Mutating a minibinder against a Laroyevirus minor tail protein

The target is a minor tail protein from an unclassified Laroyevirus, or possibly one domain of it: MIRVELEVMPAARVAEDAVSASQLFPFPPRVGDALELESTGQRLTVKTATWMIPDHGDEEIYLHVRLI

The starting design is a 79-residue minibinder: STKLKKEEYPKIRQTIFLSIWRVRKAEVLLGLEPLSDDELVEVVFGIVVEFMDENGIKYSDDDLDWVRRSIRKMIDIMN

A model of the two together, with the target as the first chain:
């Protein structure tokens, strides 16, 4: 399982609240994948996926995913 | 133990992201002059420390240095 941190950037930031979620995935999402967030009803696309390599404490490696 | 636990890192990162976004949203909605990145780090740091204290999260001084670095990193990602 891979920890994936999802960042949702609304097209009109002023009109919508941002969404952040931390989920365990069996495989890393890739750029261009579609993700549907049933909590908000949003169907979003992976814009970027960045492996984050921690250098502090017990923090684990994770994938930071930006959705549009 | 007086250090962040493994399960606390995702919660703190989530708080960092949402706090940055909400401050920037408030600046736009209220027509305020945007904070510099340095000012934003300190404002968000205060919010995150308050979050940790309110939730009984124990942290060291090294963890606080990590929080500041993580806020800066998140600002750079979001820019």
């Amino acid at each position: 399982m891979i920890r994936v941190e999802l960042e949702v950037m609304p097209a009109a930031r002023v009109a919508e609240d941002a969404v952040s979620a931390s989920q365990l995935f069996p495989f890393p999402p890739r750029v261009g994948d579609a993700l549907e967030l049933e909590s908000t009803g949003q169907r979003l696309t992976v814009k970027t996926a960045t492996w984050m390599i921690p250098d502090h404490g017990d923090e684990e490696i994770y994938l930071h995913v930006r959705l549009i | 133990s007086t250090k962040l636990k493994k399960e606390e890192y995702p919660k703190i990162r989530q708080t960092i992201f949402l706090s940055i976004w909400r401050v920037r949203k408030a600046e736009v909605l209220l027509g305020l002059e945007p904070l510099s990145d340095d000012e934003l780090v300190e404002v968000v740091f205060g919010i995150v420390v308050e979050f940790m204290d309110e939730n009984g999260i124990k942290y060291s001084d090294d963890d606080l240095d990590w929080v500041r670095r993580s806020i800066r990193k998140m600002i750079d990602i979001m820019n």

The site spans several target strands and nearby loops. Binder helix 1 runs past acidic target residues, including E5, E59 and E60, and over M9, A18 and S20. Binder helix 3 meets target M52, H56, E59, H64 and R66.

All structures and outcomes here are computed, and none has been checked by experiment. Each round mutates the best design so far, called the template, and only a variant that improves on it is carried forward.

1. What is the binding outcome of R13N/Q14S? A large predicted reduction. In the template, binder R13 on helix 1 forms salt bridges with target E5 and E59 and lies against Y62, while binder Q14 hydrogen-bonds to the backbone of target S20. The variant cannot be placed reliably. Both new side chains are shorter and the positive charge is gone, which probably matters on this acidic surface, though the two effects are not separated here.

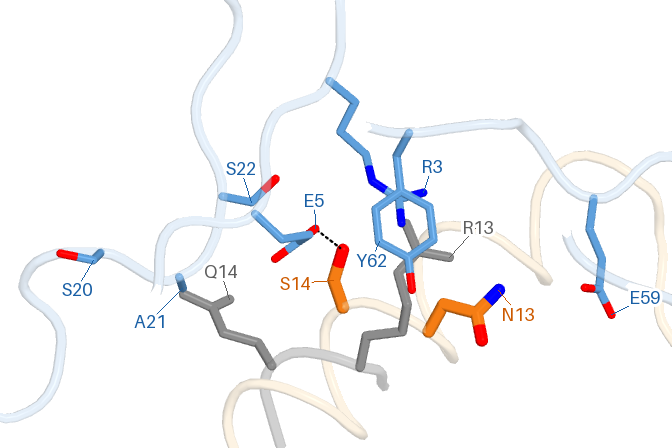
R13N/Q14S near target E5, S20, E59 and Y62, with old side chains in gray, new ones in orange and target residues in blue. Here and below, any dashes link polar atoms that lie close in one sampled model; only those that persist from model to model count as bonds in the text.

2. How does R13A/M78V affect the binder compared with the template? It is predicted to underperform by a wide margin. Alanine cannot supply the salt bridges that binder R13 makes to target E5 and E59, and no dependable binding mode emerges. Binder M78, on helix 3, only grazes target E7 and R66, so losing the arginine is the likelier cause, although the valine may contribute.

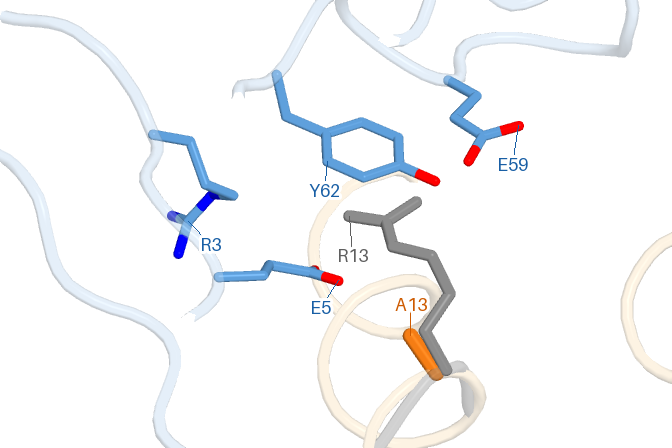
R13A laid onto the template's pose, beside target R3, E5, E59 and Y62.

3. How would R13N alone change engagement with the target? It greatly weakens predicted engagement. Even with binder Q14 intact, the complex has no well-defined arrangement, so replacing this arginine is enough to do the damage. Asparagine is polar, but it is neutral and probably too short to link target E5 and E59 while resting against Y62.

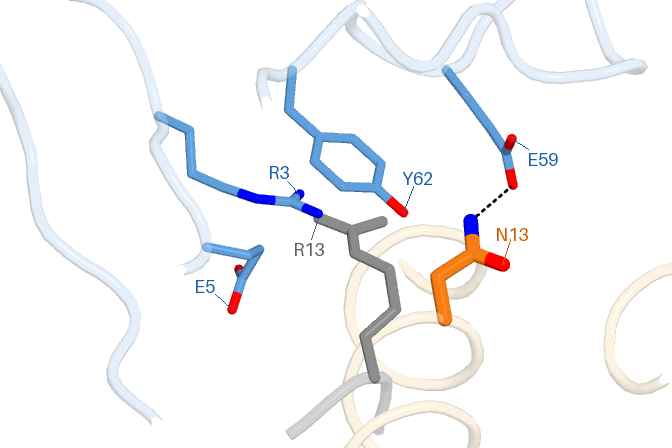
R13N with target R3, E5, E59 and Y62 around it.

4. Does W66F bring about stronger binding than the template's? No, predicted binding weakens. Binder W66, on helix 3, sits against target H56 and E59 and donates a hydrogen bond to E59. Phenylalanine remains aromatic but has a smaller surface and no ring NH. Either loss could explain the result, and the variant's placement is too uncertain to tell which.

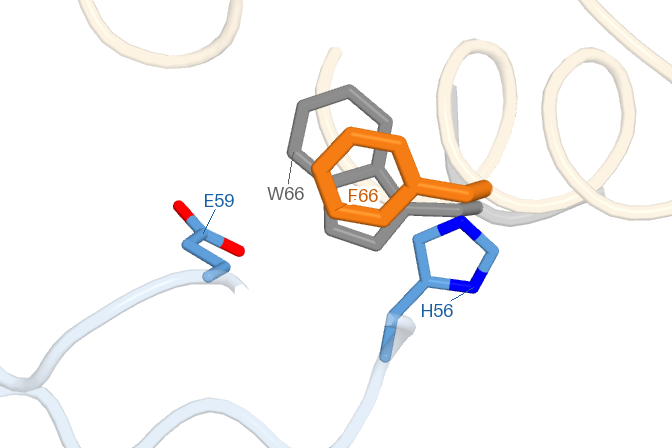
W66F next to target H56 and E59.

5. What does Q14T/R69Y do to binding? The prediction is a reduction. Binder Q14 reaches the backbone of target S20, whereas T14 loses that hydrogen bond and merely brushes target E5. On helix 3, binder R69 skims target D55 and H56, and Y69 finds no lasting partner. Binder I77 gains a contact with target H64, but this does not compensate. Threonine's shorter reach is a plausible cause, as is the charge lost near target D55.

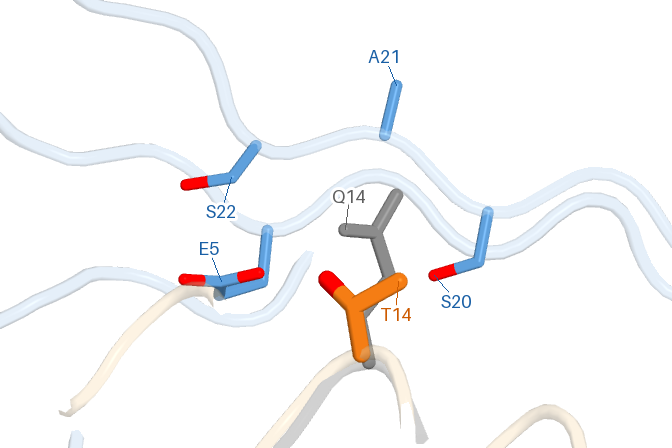
Q14T beside target E5, S20, A21 and S22.

6. How does P10I compare with the template? It probably matches it in predicted binding. Proline and isoleucine at this helix 1 position both rest against target R3. Elsewhere, binder K3 gains packing with target D58, binder L29 with target R13, and binder I77 with target M52, yet these additions bring no clear benefit. The position seems to accept either nonpolar side chain, and the template keeps its proline.

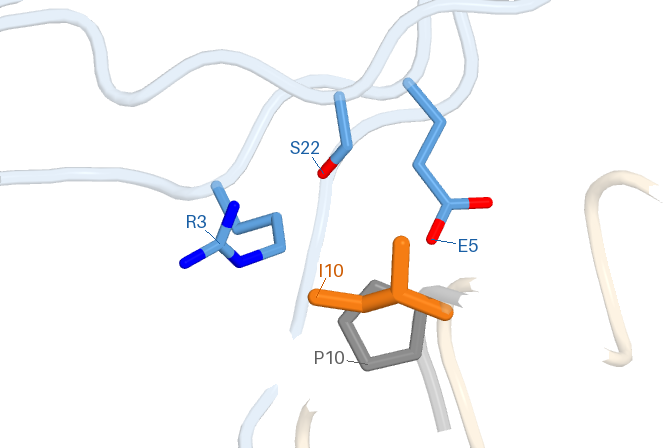
P10I near target R3, E5 and S22.

7. How would W21Q/I77Q alter the binder's engagement? It weakens modelled engagement. Binder W21, on helix 1, covers target loop residues E16, D17 and A18, while the backbone of binder I77, on helix 3, hydrogen-bonds to target R66. The variant has no trustworthy docked position. Two hydrophobic side chains become flexible and polar, which may loosen packing at either place.

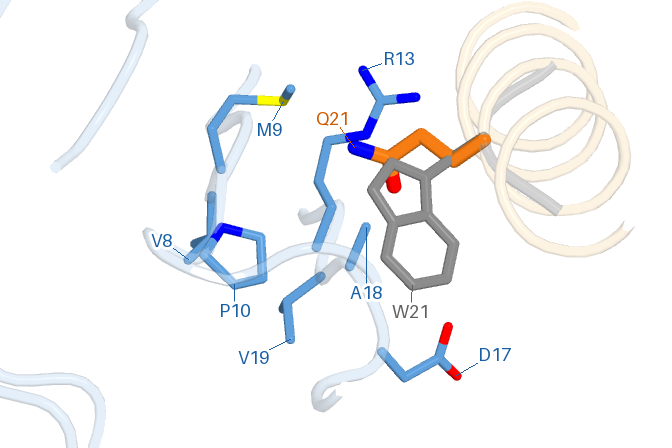
W21Q laid onto the template's pose, near target M9, P10, D17 and A18.

8. Does W21N/D63E give stronger binding? No, binding is expected to weaken sharply. Asparagine offers little of the broad surface that binder W21 lays on the target loop. Glutamate keeps the charge of binder D63, on helix 3, but its extra carbon may misalign the hydrogen bond to target H56. With two mutations and no reliable complex, both explanations remain tentative.

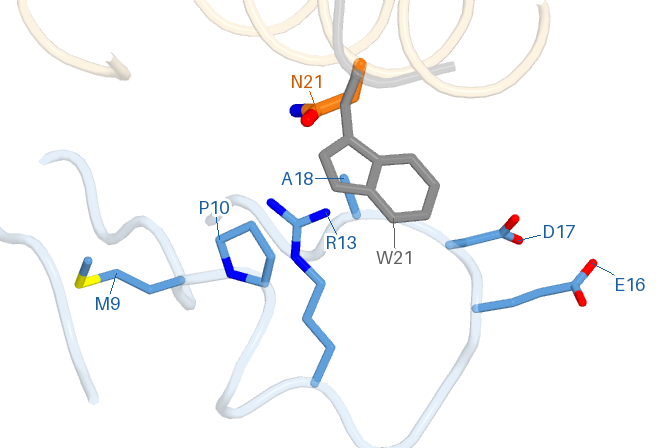
W21N beside target M9, P10, E16, D17 and A18.

9. What is the binding outcome of I77V? A large computed reduction, with no settled placement on the target. Binder I77 bonds to target R66 through its backbone, which valine also has, so the contacts do not explain the result. The extra carbon of isoleucine may help seat the end of helix 3, but that is conjecture.

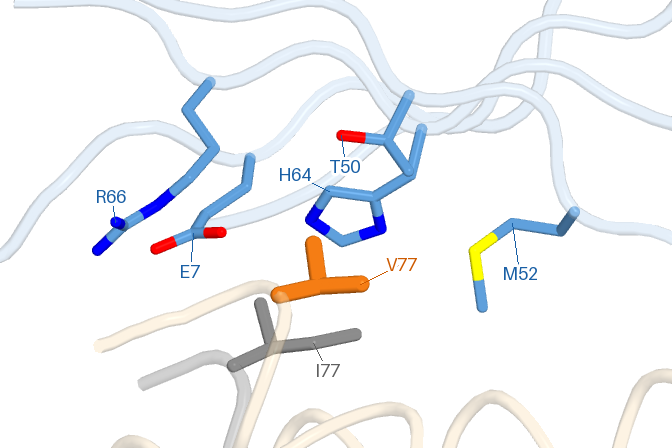
I77V among target E7, T50, M52, H64 and R66.

10. How does Y9I fare against the template? It is predicted to fall far short. Binder Y9, on helix 1, lies along target loop residues H56, D58 and E59, and with isoleucine there the binder cannot be docked with any certainty. A shorter, branched side chain probably fits this polar loop less well than a flat ring tipped with a hydroxyl.

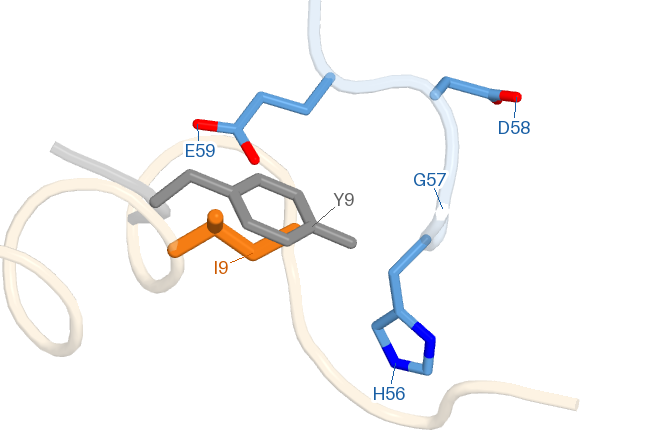
Y9I alongside target H56, G57, D58 and E59.

11. How would D63I change engagement with the target? It weakens predicted engagement severely. Binder D63 hydrogen-bonds to target H56, the histidine that binder Y9 and W66 also touch. Isoleucine has no polar group to continue that bond, and no clear binding mode remains. The aspartate may help hold the histidine against those aromatic rings.

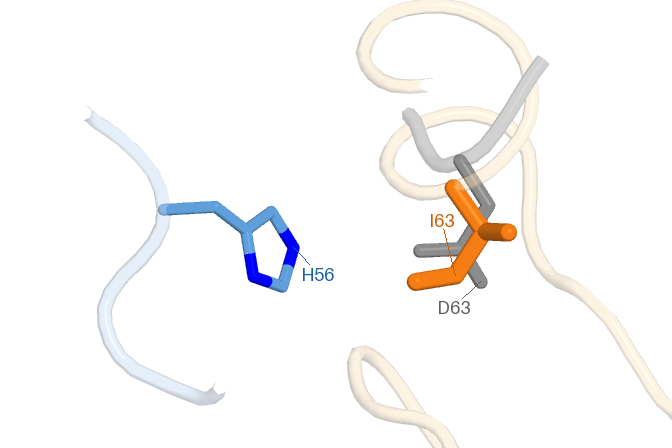
D63I beside target H56.

12. Does F17L/R69V bind more strongly than the template? No, modelled binding weakens. Binder F17, on helix 1, spreads across target E7, M9, A18 and S20, whereas binder R69 only fringes target D55 and H56. Leucine is hydrophobic too, but may cover this patch less fully than a ring. The variant's position is uncertain, and a cost from R69V cannot be excluded.

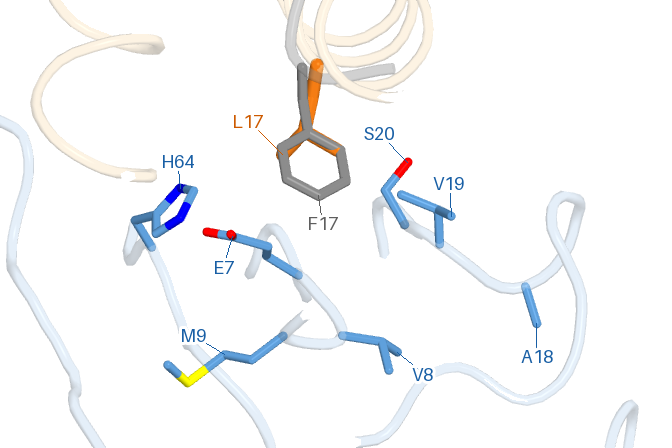
F17L among target E7, M9, A18, S20 and H64.

13. What happens to binding with K3N/D63N? The prediction is a steep reduction, without a dependable complex. Binder K3, in a loop, makes only slight contact with target D58, while binder D63 bonds to target H56. Asparagine is close to aspartate in size and can still hydrogen-bond, so the negative charge may matter. Together with rounds 8 and 11, this suggests a need for both charge and short reach, though only D63I is tested alone.

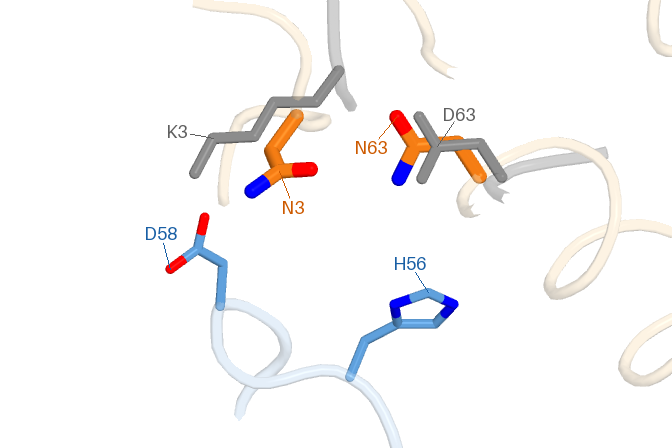
K3N/D63N with target H56 and D58.

14. How does W21Y affect the binder compared with the template? It is predicted to outperform it. Binder W21 lies against target E16, D17 and A18. Y21 gives up target E16, keeps D17 and A18, adds M9 and P10, and hydrogen-bonds to the backbone of P10. Binder L29 also gains packing with target R13. Tyrosine probably suits this loop because it preserves an aromatic face while bringing a hydroxyl to exposed backbone. The variant becomes the template.

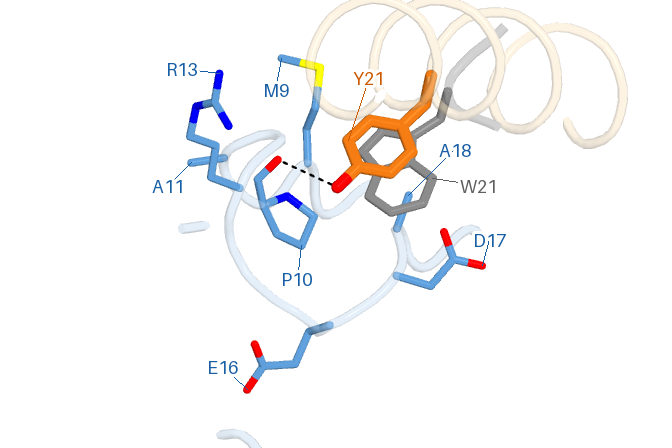
W21Y near target M9, P10, E16, D17 and A18.

15. How would T2V/M74K change this template's engagement? It greatly strengthens predicted engagement. Binder M74, on helix 3, makes only glancing contact with target E7 and H64 in this template, whereas K74 forms a salt bridge with E7 and a hydrogen bond to H64. Binder position 2, in a loop, has no stable target contact before or after. The lysine, whose charged tip suits these polar partners, is the likelier source of the gain, but it is not tested alone. Both mutations join W21Y in the template.

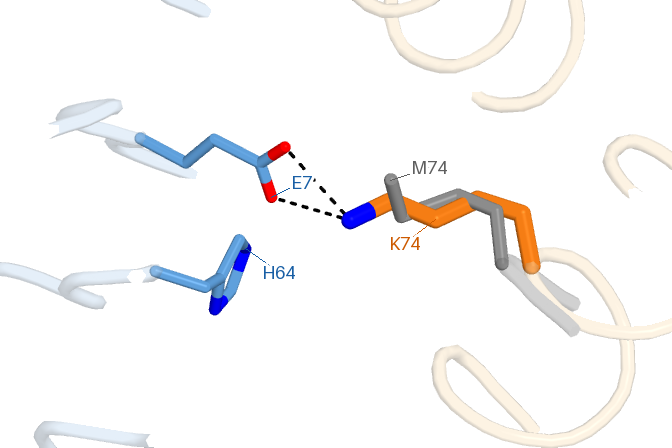
M74K beside target E7 and H64.

16. Does L18F/Y21G bring about stronger binding? No, predicted binding is far weaker. Glycine loses the packing and hydrogen bond of binder Y21. Binder L18, on helix 1, touches target A18 and S20, while F18 meets S20 and A21. The binder shifts: its F17 gains target E5 and L6, its R13 gains packing with target E59 but loses both packing and salt bridge with E5, and its Q14 loses the bond to target S20. The missing ring, glycine's flexibility and the bulkier F18 could all contribute.

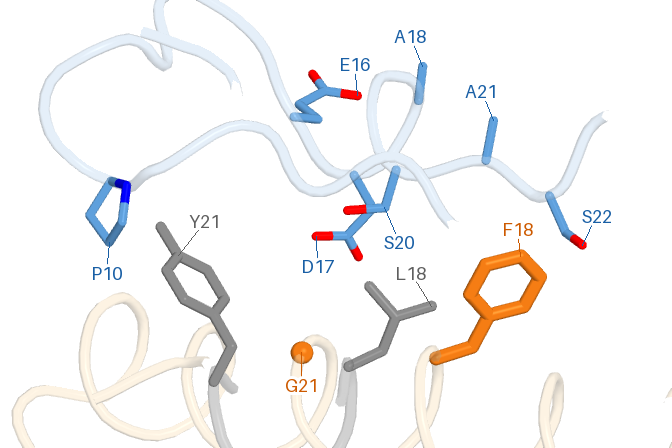
L18F/Y21G with target P10, D17, A18, S20 and A21.

The best design overall carries T2V/W21Y/M74K and is predicted to bind far better than the start, with a confidently modelled interface: SVKLKKEEYPKIRQTIFLSIYRVRKAEVLLGLEPLSDDELVEVVFGIVVEFMDENGIKYSDDDLDWVRRSIRKKIDIMN

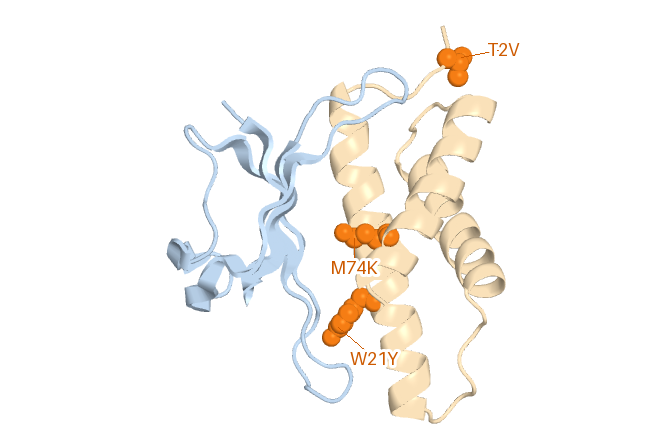
The whole final complex, with the target in pale blue, the binder in pale orange and side chains that differ from the start as orange spheres.

The predictions favor a binder that meets this target's acidic residues with long, positively charged side chains. The clearest case is binder R13, between target E5 and E59, and binder K74 probably plays a similar part at target E7 and H64. In the final model, binder K3, K6 and R22 also pair with target D58, E60 and D17, respectively, although their individual worth is untested.

The predictions also favor aromatic rings and well-placed hydrogen bonds. Target H56 is best served by binder Y9, W66 and the short, acidic D63. At binder position 21, tyrosine does best of the residues tried, combining packing with a bond to the target backbone. Paired mutations lend weaker support to keeping binder F17 over target M9 and A18, and binder Q14 within reach of target S20.

The changes to avoid, on this computed evidence, are neutralizing binder R13, replacing D63, and trading interface rings for small or aliphatic side chains. Even conservative swaps need care, since W66F and I77V both lower predicted binding, while binder position 10 accepts isoleucine about as well as proline.